The surface covered by the binder, a nanobody, comprised short β-strands and the neighboring loops and helices of a GNAT family acetyltransferase from Halobacteriales. All structures and effects on binding described here were predicted computationally, not measured at the bench.

Target sequence: MTTVRSATPGEYPAVRSILNAAMLTVPSGLLARGSVLVACDDDRILGGLVLVGDSIEAVAVRPGRRGQGLGTALIERAAARRPRLRAGFDPSVRPFYDSLGFDITCDDGRCEGVLDAG

Starting nanobody: EVQLVESGGGLVQPGGSLTLSCAASGFTVSDYIMAWYRQAPGKKRELVAAIISDGATNYMDSVKGRFTISRDNAKNSVYLQMNSLRAEDTAVYYCARIDNLMGNEYSWGQGTLVTVSS

In silico complex, binder last:
């Protein structure tokens, strides 16, 4: 059974590993400054999301499980915590954020999305 | 050992049709956001179409209604059906696997040339 919850600090190395494996740069101290969510199957961490304020700073799932709804579950849980979410992303992943209801503006190869949870 | 091999490019008259194919190996196409990009001489590479794991799609405005991205999971392949081709569609077309949910890392094929000329 897959669940989404806040990560414990002891889980931060696993979250960083997932983000790094997805080729996302994780600045020093980001996980400590942010709210970190994990998608888990039992105790196995399958994906992570880092939220700083209203901004999704990183989201990734383990290789071979992208697009299976784990990313959706992570973002939906983040939306339950904030009246508004923001994300910056490449146009290639726009359909993912469109499907979640983000209001998207794209300019010169860069997209910004805003999701009003209320 | 991710590989993406495009085929189906060629010379076609305006108003004609082509089907581009992308044969993938080393991963399962339905686990990833897959996309077609194109690059005309002297232009930046631009997104043409994308398909996410759940089948939702997105298209650049100038190709909506003319191009269709699709996926065949049994053949582990992605396709771009191009109809009503125009001179401005002339470009090298690239298949891409999107490597994270922020869209800032890709695996690319070598490209296939499409030339639309009377």
């Amino acid at each position: 059974m897959t669940t989404v919850r806040s990560a414990t600090p002891g889980e931060y190395p696993a979250v960083r590993s997932i983000l790094n494996a997805a080729m996302l740069t994780v600045p020093s101290g980001l996980l400590a400054r942010g709210s970190v969510l994990v998608a888990c199957d039992d105790d196995r961490i399958l994906g992570g999301l880092v939220l700083v304020g209203d901004s999704i700073e990183a989201v990734a799932v383990r290789p071979g499980r992208r697009g299976q709804g784990l990313g959706t579950a992570l973002i939906e849980r983040a939306a339950a915590r904030r009246p508004r979410l923001r994300a910056g992303f490449d146009p290639s992943v726009r359909p993912f954020y469109d499907s979640l209801g983000f209001d998207i503006t794209c300019d010169d190869g860069r997209c910004e999305g805003v999701l009003d949870a209320g | 050992e991710v590989q993406l091999v495009e085929s189906g490019g060629g010379l076609v008259q305006p108003g004609g049709s082509l089907t581009l194919s992308c044969a993938a190996s080393g991963f399962t196409v339905s686990d990833y956001i897959m996309a077609w990009y194109r690059q005309a001489p002297g232009k930046k590479r631009e997104l043409v179409a994308a398909i996410i794991s759940d089948g939702a799609t997105n298209y650049m405005d100038s190709v909506k209604g003319r191009f269709t991205i699709s996926r065949d999971n049994a053949k582990n392949s992605v396709y771009l059906q191009m109809n009503s081709l125009r001179a401005e569609d002339t470009a090298v077309y690239y298949c891409a696997r999107i490597d994270n949910l922020m869209g800032n890392e890709y695996s690319w094929g070598q490209g296939t040339l499409v030339t639309v000329s009377s």

Numbering is sequential along each chain, not by an antibody scheme. Each candidate was made from, and compared with, the working design, the best nanobody so far.

The first candidate combined Asp31Ser in CDR1 with Ile52Trp in CDR2. Asp31 had rested against target Gly64, and Ile52 against target Pro95. Predicted binding was weaker. No reliable pose emerged, so contacts could not explain the loss.

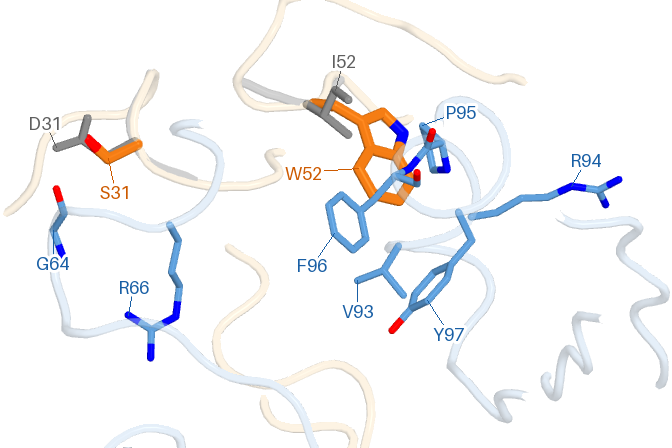
Asp31Ser and Ile52Trp overlaid on the earlier pose near target Gly64 and Pro95, with old side chains gray, new ones orange and target residues blue. Throughout, dashed lines are the polar contacts of just the one model drawn; the discussion ignores those that don't recur across predictions.

Asp99Thr and Asn104Asp altered CDR3, where the Asp99 backbone hydrogen-bonded to target Arg66 and Asn104 grazed target Met23 and Leu24. The pair underperformed in silico. The nanobody's placement became uncertain, and neither mutation could be singled out.

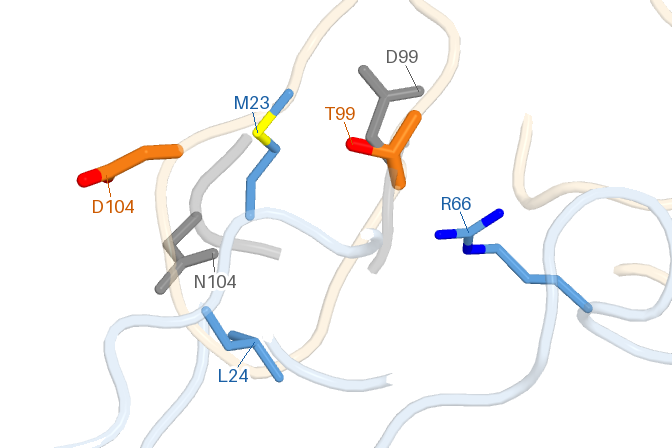
Asp99Thr and Asn104Asp overlaid on the earlier pose near target Met23, Leu24 and Arg66.

Ile52Gly and Asn58Tyr replaced two residues lying against target Pro95, with Asn58 also touching target Arg94. The mutations were predicted to destabilize the complex. Glycine may have removed useful nonpolar surface, but there was no dependable structure to confirm this.

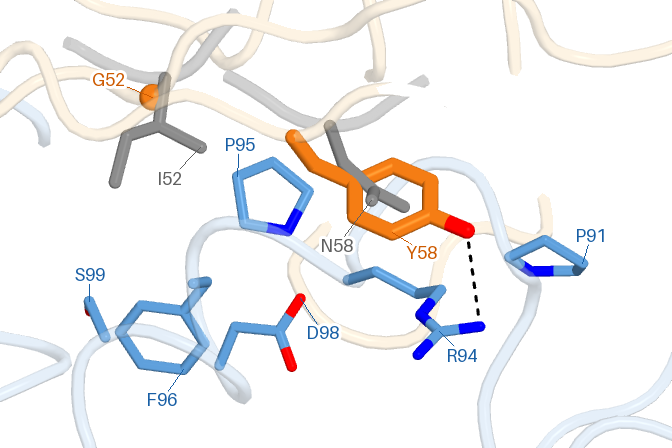
Ile52Gly and Asn58Tyr near target Arg94, Pro95 and Phe96.

Next came Ile33Trp and Tyr106Lys. Ile33 had contacted target Val93, while Tyr106 hydrogen-bonded to target Asp90. The modelled interface improved greatly, and this became the working design. Trp33 spanned target Val93 and Phe96, Lys106 formed a salt bridge with target Asp90, and CDR3 packing shifted toward target Glu57, Ala58 and Ala60. Charge pairing and broader packing were both plausible contributors, but were not tested separately.

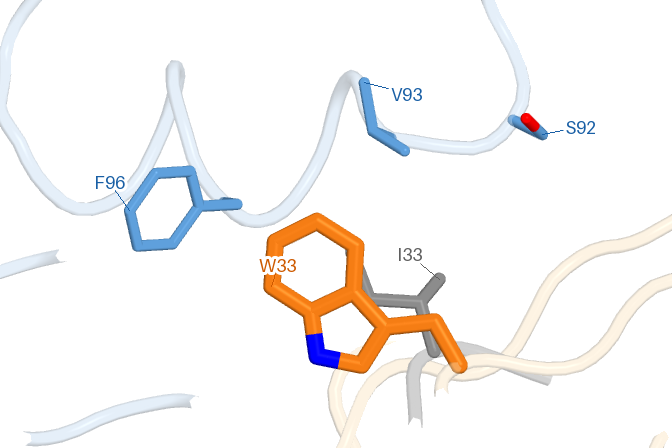
Ile33Trp beside target Ser92, Val93 and Phe96.

Ile52Leu was paired with Met102Leu. Ile52 now touched target Pro95 and Phe96, and Met102 lay along target Glu57, Ala58 and Val59, bonding backbone to backbone with target Asp90. Predicted binding was stronger, and both mutations were kept. Leu52 retained its partners, while Leu102 preserved the backbone bond and nestled against target Val59 and Phe89, a hydrophobic site that may suit a branched side chain. Binder Tyr37 also gained a hydrogen bond to target Ser92.

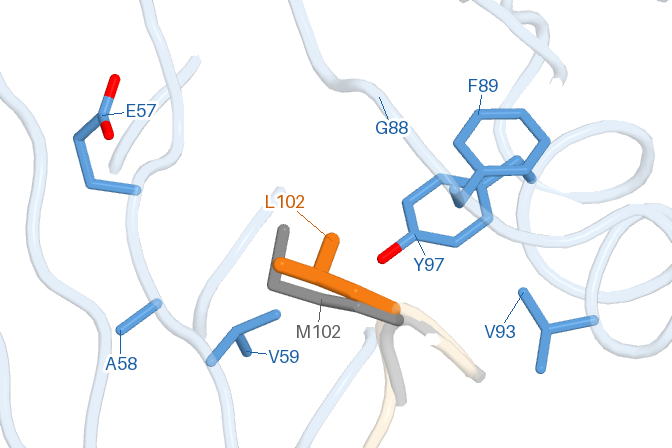
Met102Leu among target Glu57, Ala58, Val59 and Phe89.

Leu52Tyr and Asn58Ile followed. Leu52 had covered target Pro95 and Phe96, while Asn58 touched target Pro95 and by now hydrogen-bonded to the backbone of target Pro91. The modelled interface deteriorated. Tyr52 bonded to the backbone of target Ser92 but left Phe96, and the nonpolar Ile58 could not bond to target Pro91. Either loss might have outweighed the gain.

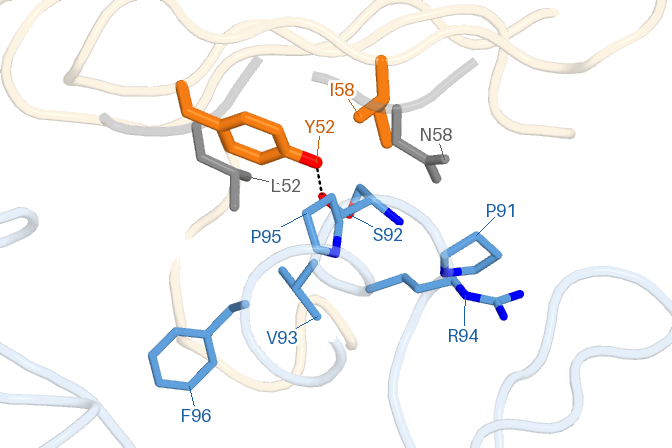
Leu52Tyr and Asn58Ile near target Pro91, Ser92, Pro95 and Phe96.

Another candidate carried Asp99Lys and Ser107Gln. Asp99 touched target Met23 and bonded to target Arg66, whereas Ser107 had no lasting partner. Predicted binding was essentially unchanged, and the working design stood. Lys99 kept both interactions and Gln107 remained free. The charge reversal was probably tolerated because the hydrogen bond used the binder's backbone.

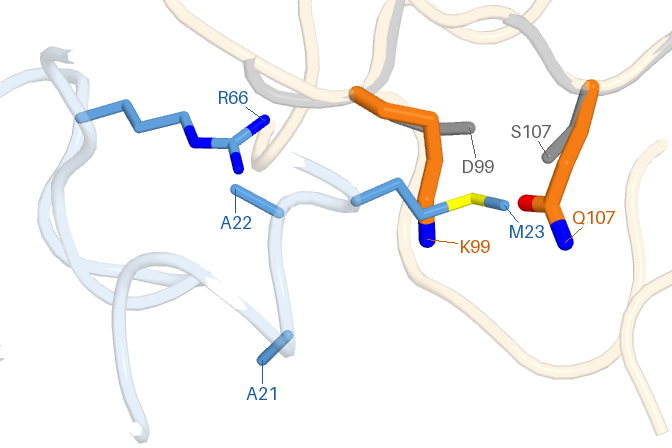
Asp99Lys and Ser107Gln, shown with target Met23 and Arg66.

Leu102Val and Ser107Thr changed the leucine against target Val59 and Phe89 and the same unengaged serine. This candidate underperformed in silico. Val102 kept target Phe89 and the backbone bond but lost target Val59, suggesting that valine was too short to span the site. Thr107 made no persistent contact.

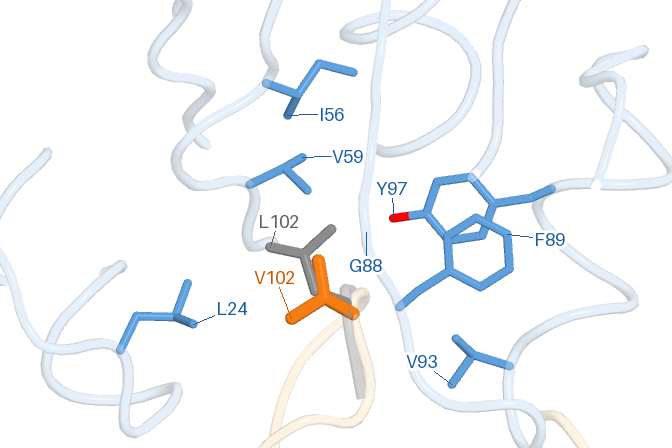
Leu102Val near target Val59 and Phe89.

Ser53Thr was combined with Asn58Tyr. Ser53 had only brushed target Arg66 and Gly67, while Asn58 engaged target Pro91 and Pro95. Weaker binding was predicted. Thr53 settled against target Arg66 and Tyr58 against target Arg94 and Pro95, which perhaps failed to repay the lost hydrogen bonds to target Pro91 and Ser92.

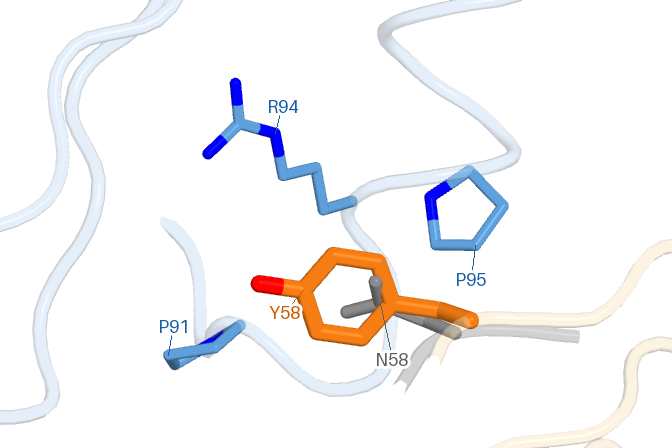
Asn58Tyr beside target Pro91, Arg94 and Pro95.

Asn100Gly and Leu101Glu altered the middle of CDR3. Asn100 had bonded to the backbone of target Ala22 and touched Leu24. Leu101 sat among target Val59, Ala60, Val61 and Phe96, its backbone bonded to target Val59 and Tyr97. The pair was predicted to destabilize the complex severely, and no trustworthy pose remained. Placing a charge in a hydrophobic pocket was a likely cause, though losing the asparagine could also have contributed.

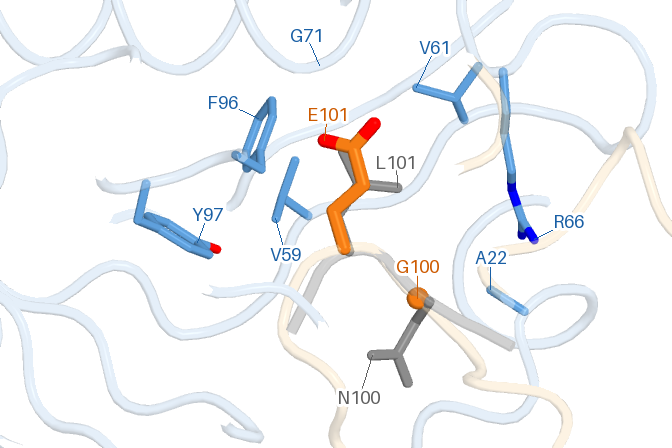
Asn100Gly and Leu101Glu with target Ala22, Val59, Val61 and Phe96.

Trp33Val and Asp54Asn replaced the ring lying on target Val93 and Phe96 and an aspartate without stable contacts. The candidate performed about equally in silico and was not adopted. Val33 touched target Ser92, Asn54 skimmed target Gly67, and binder Ser53 met target Arg66. Unless these contacts compensated, tryptophan was dispensable, hinting that Lys106 mattered more in the earlier gain.

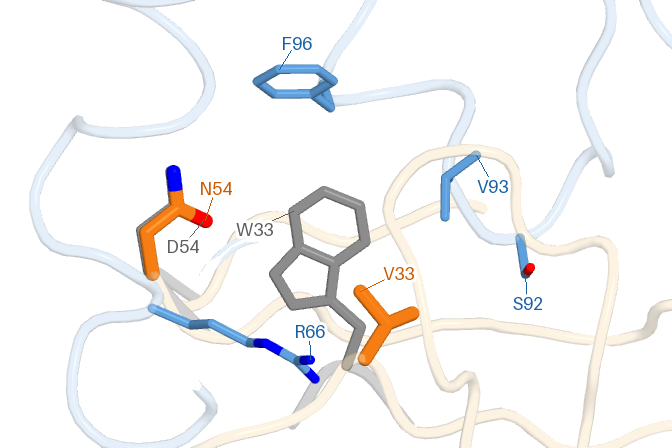
Trp33Val and Asp54Asn near target Arg66, Ser92, Val93 and Phe96.

Leu52Val, made alone, shortened the side chain facing target Pro95 and Phe96. The modelled interface deteriorated. Val52 reached only the proline, supporting the inference that this position benefited from covering both rings.

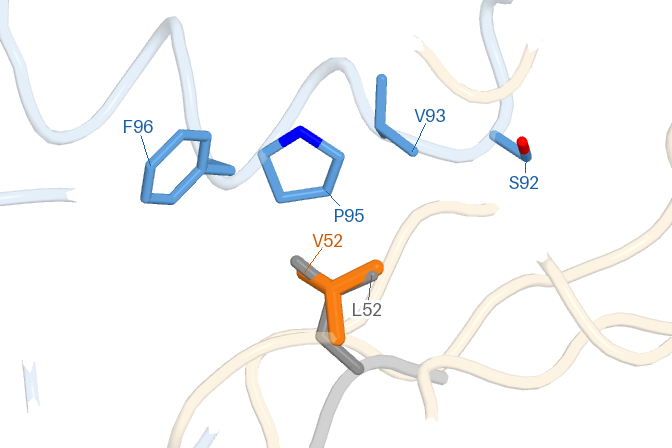
Leu52Val beside target Pro95 and Phe96.

Asn58Tyr was then made by itself, replacing the amide that bonded to target Pro91 and lay against Pro95. Predicted binding was again weaker. Tyr58 retained only the contact with target Pro95, so the missing hydrogen bond was the likely cost.

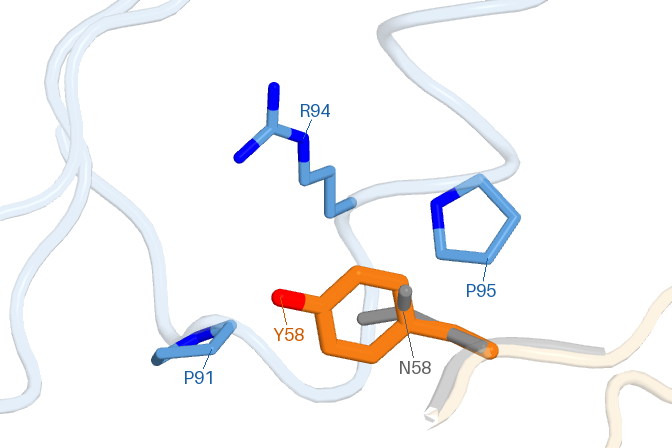
Asn58Tyr with target Pro91, Arg94 and Pro95.

Ile98Tyr changed a residue that touched target Ser92 and bonded through its backbone to target Arg66. It underperformed by a wide margin in silico. The nanobody could not be placed reliably, possibly because the aromatic ring was too bulky for the base of CDR3.

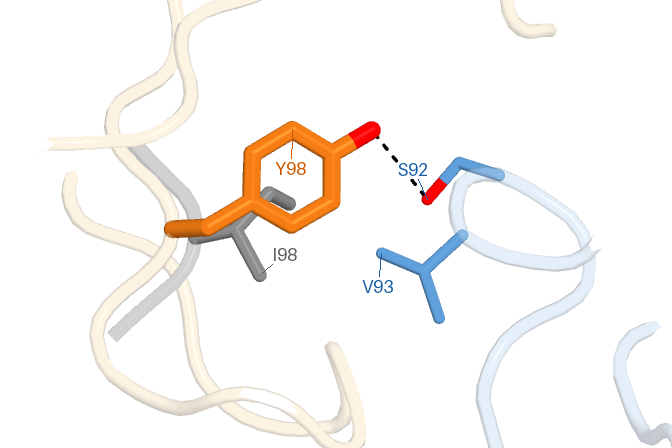
Ile98Tyr near target Ser92 and Val93.

Glu105Gly removed a side chain that leaned on target Met23. The mutation was predicted to stabilize the complex and entered the working design. Gly105 scarcely reached target Ala22 and Met23, but binder Asp99 gained contact with target Ala22. Removing a long, charged group beside this nonpolar patch may have let the loop settle.

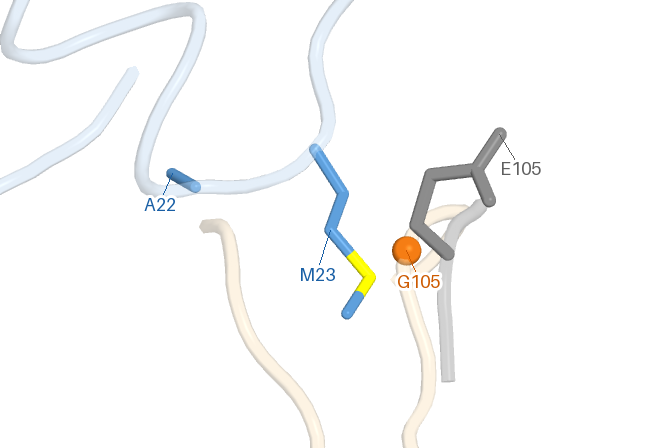
Glu105Gly beside target Ala22 and Met23.

Ser53Thr and Gly105Lys enlarged two lightly engaged residues, the serine near target Arg66 and Gly67 and the glycine near target Ala22 and Met23. Binding was predicted to be weaker. Yet Thr53 met target Arg66, and Lys105 bonded to the backbone of target Ala21 while lying along Ala22, Met23 and Leu24. Lysine may have crowded its neighbors, since binder Asp99 and Asn100 each lost contacts with that patch, although Thr53 could have shared responsibility.

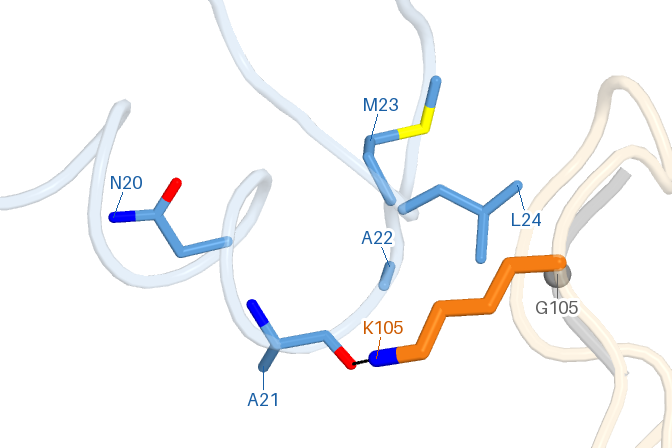
Gly105Lys along target Ala21, Ala22, Met23 and Leu24.

The best design overall carried Ile33Trp, Ile52Leu, Met102Leu, Glu105Gly and Tyr106Lys. It far outperformed the starting nanobody in silico, and its interface was predicted with confidence.

Final nanobody: EVQLVESGGGLVQPGGSLTLSCAASGFTVSDYWMAWYRQAPGKKRELVAAILSDGATNYMDSVKGRFTISRDNAKNSVYLQMNSLRAEDTAVYYCARIDNLLGNGKSWGQGTLVTVSS

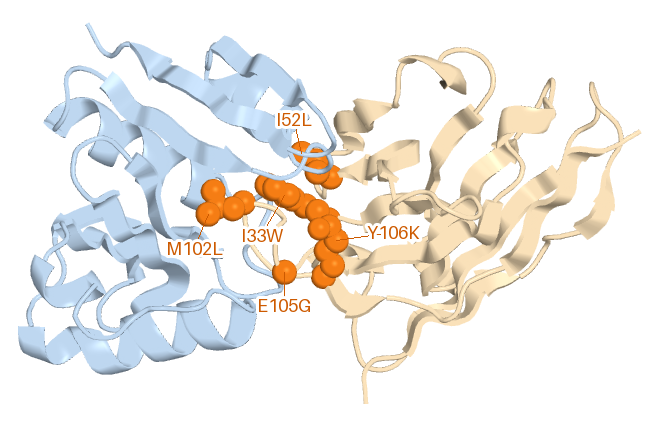
The whole final complex, with the target pale blue, the binder pale orange and side chains that differ from the start as orange spheres.

For this target, the predictions favored a CDR3 held by backbone hydrogen bonds to target Val59, Arg66 and Asp90. Its preferred side chains were isoleucine at 98, asparagine and leucine at 100 and 101 (tested only together), and a leucine at 102 reaching both target Val59 and Phe89. Glycine suited position 105, and lysine at 106 complemented target Asp90, though its benefit was never isolated. In CDR2, they favored a medium-sized hydrophobic residue at 52 covering target Pro95 and Phe96, and asparagine at 58 bonding to the backbone of target Pro91. Framework Tyr37 and Lys44, never varied, supplied polar contacts to target Asp90 and Asp108, while binder positions 33, 54, 99 and 107 tolerated some substitutions.

The predictions argued against tyrosine at 58 or 98 and valine at 52 and, on the evidence of paired mutations, against a charge at 101 or a shorter side chain at 102. Long, charged residues at 105 were also disfavored, even where they touched more of the target.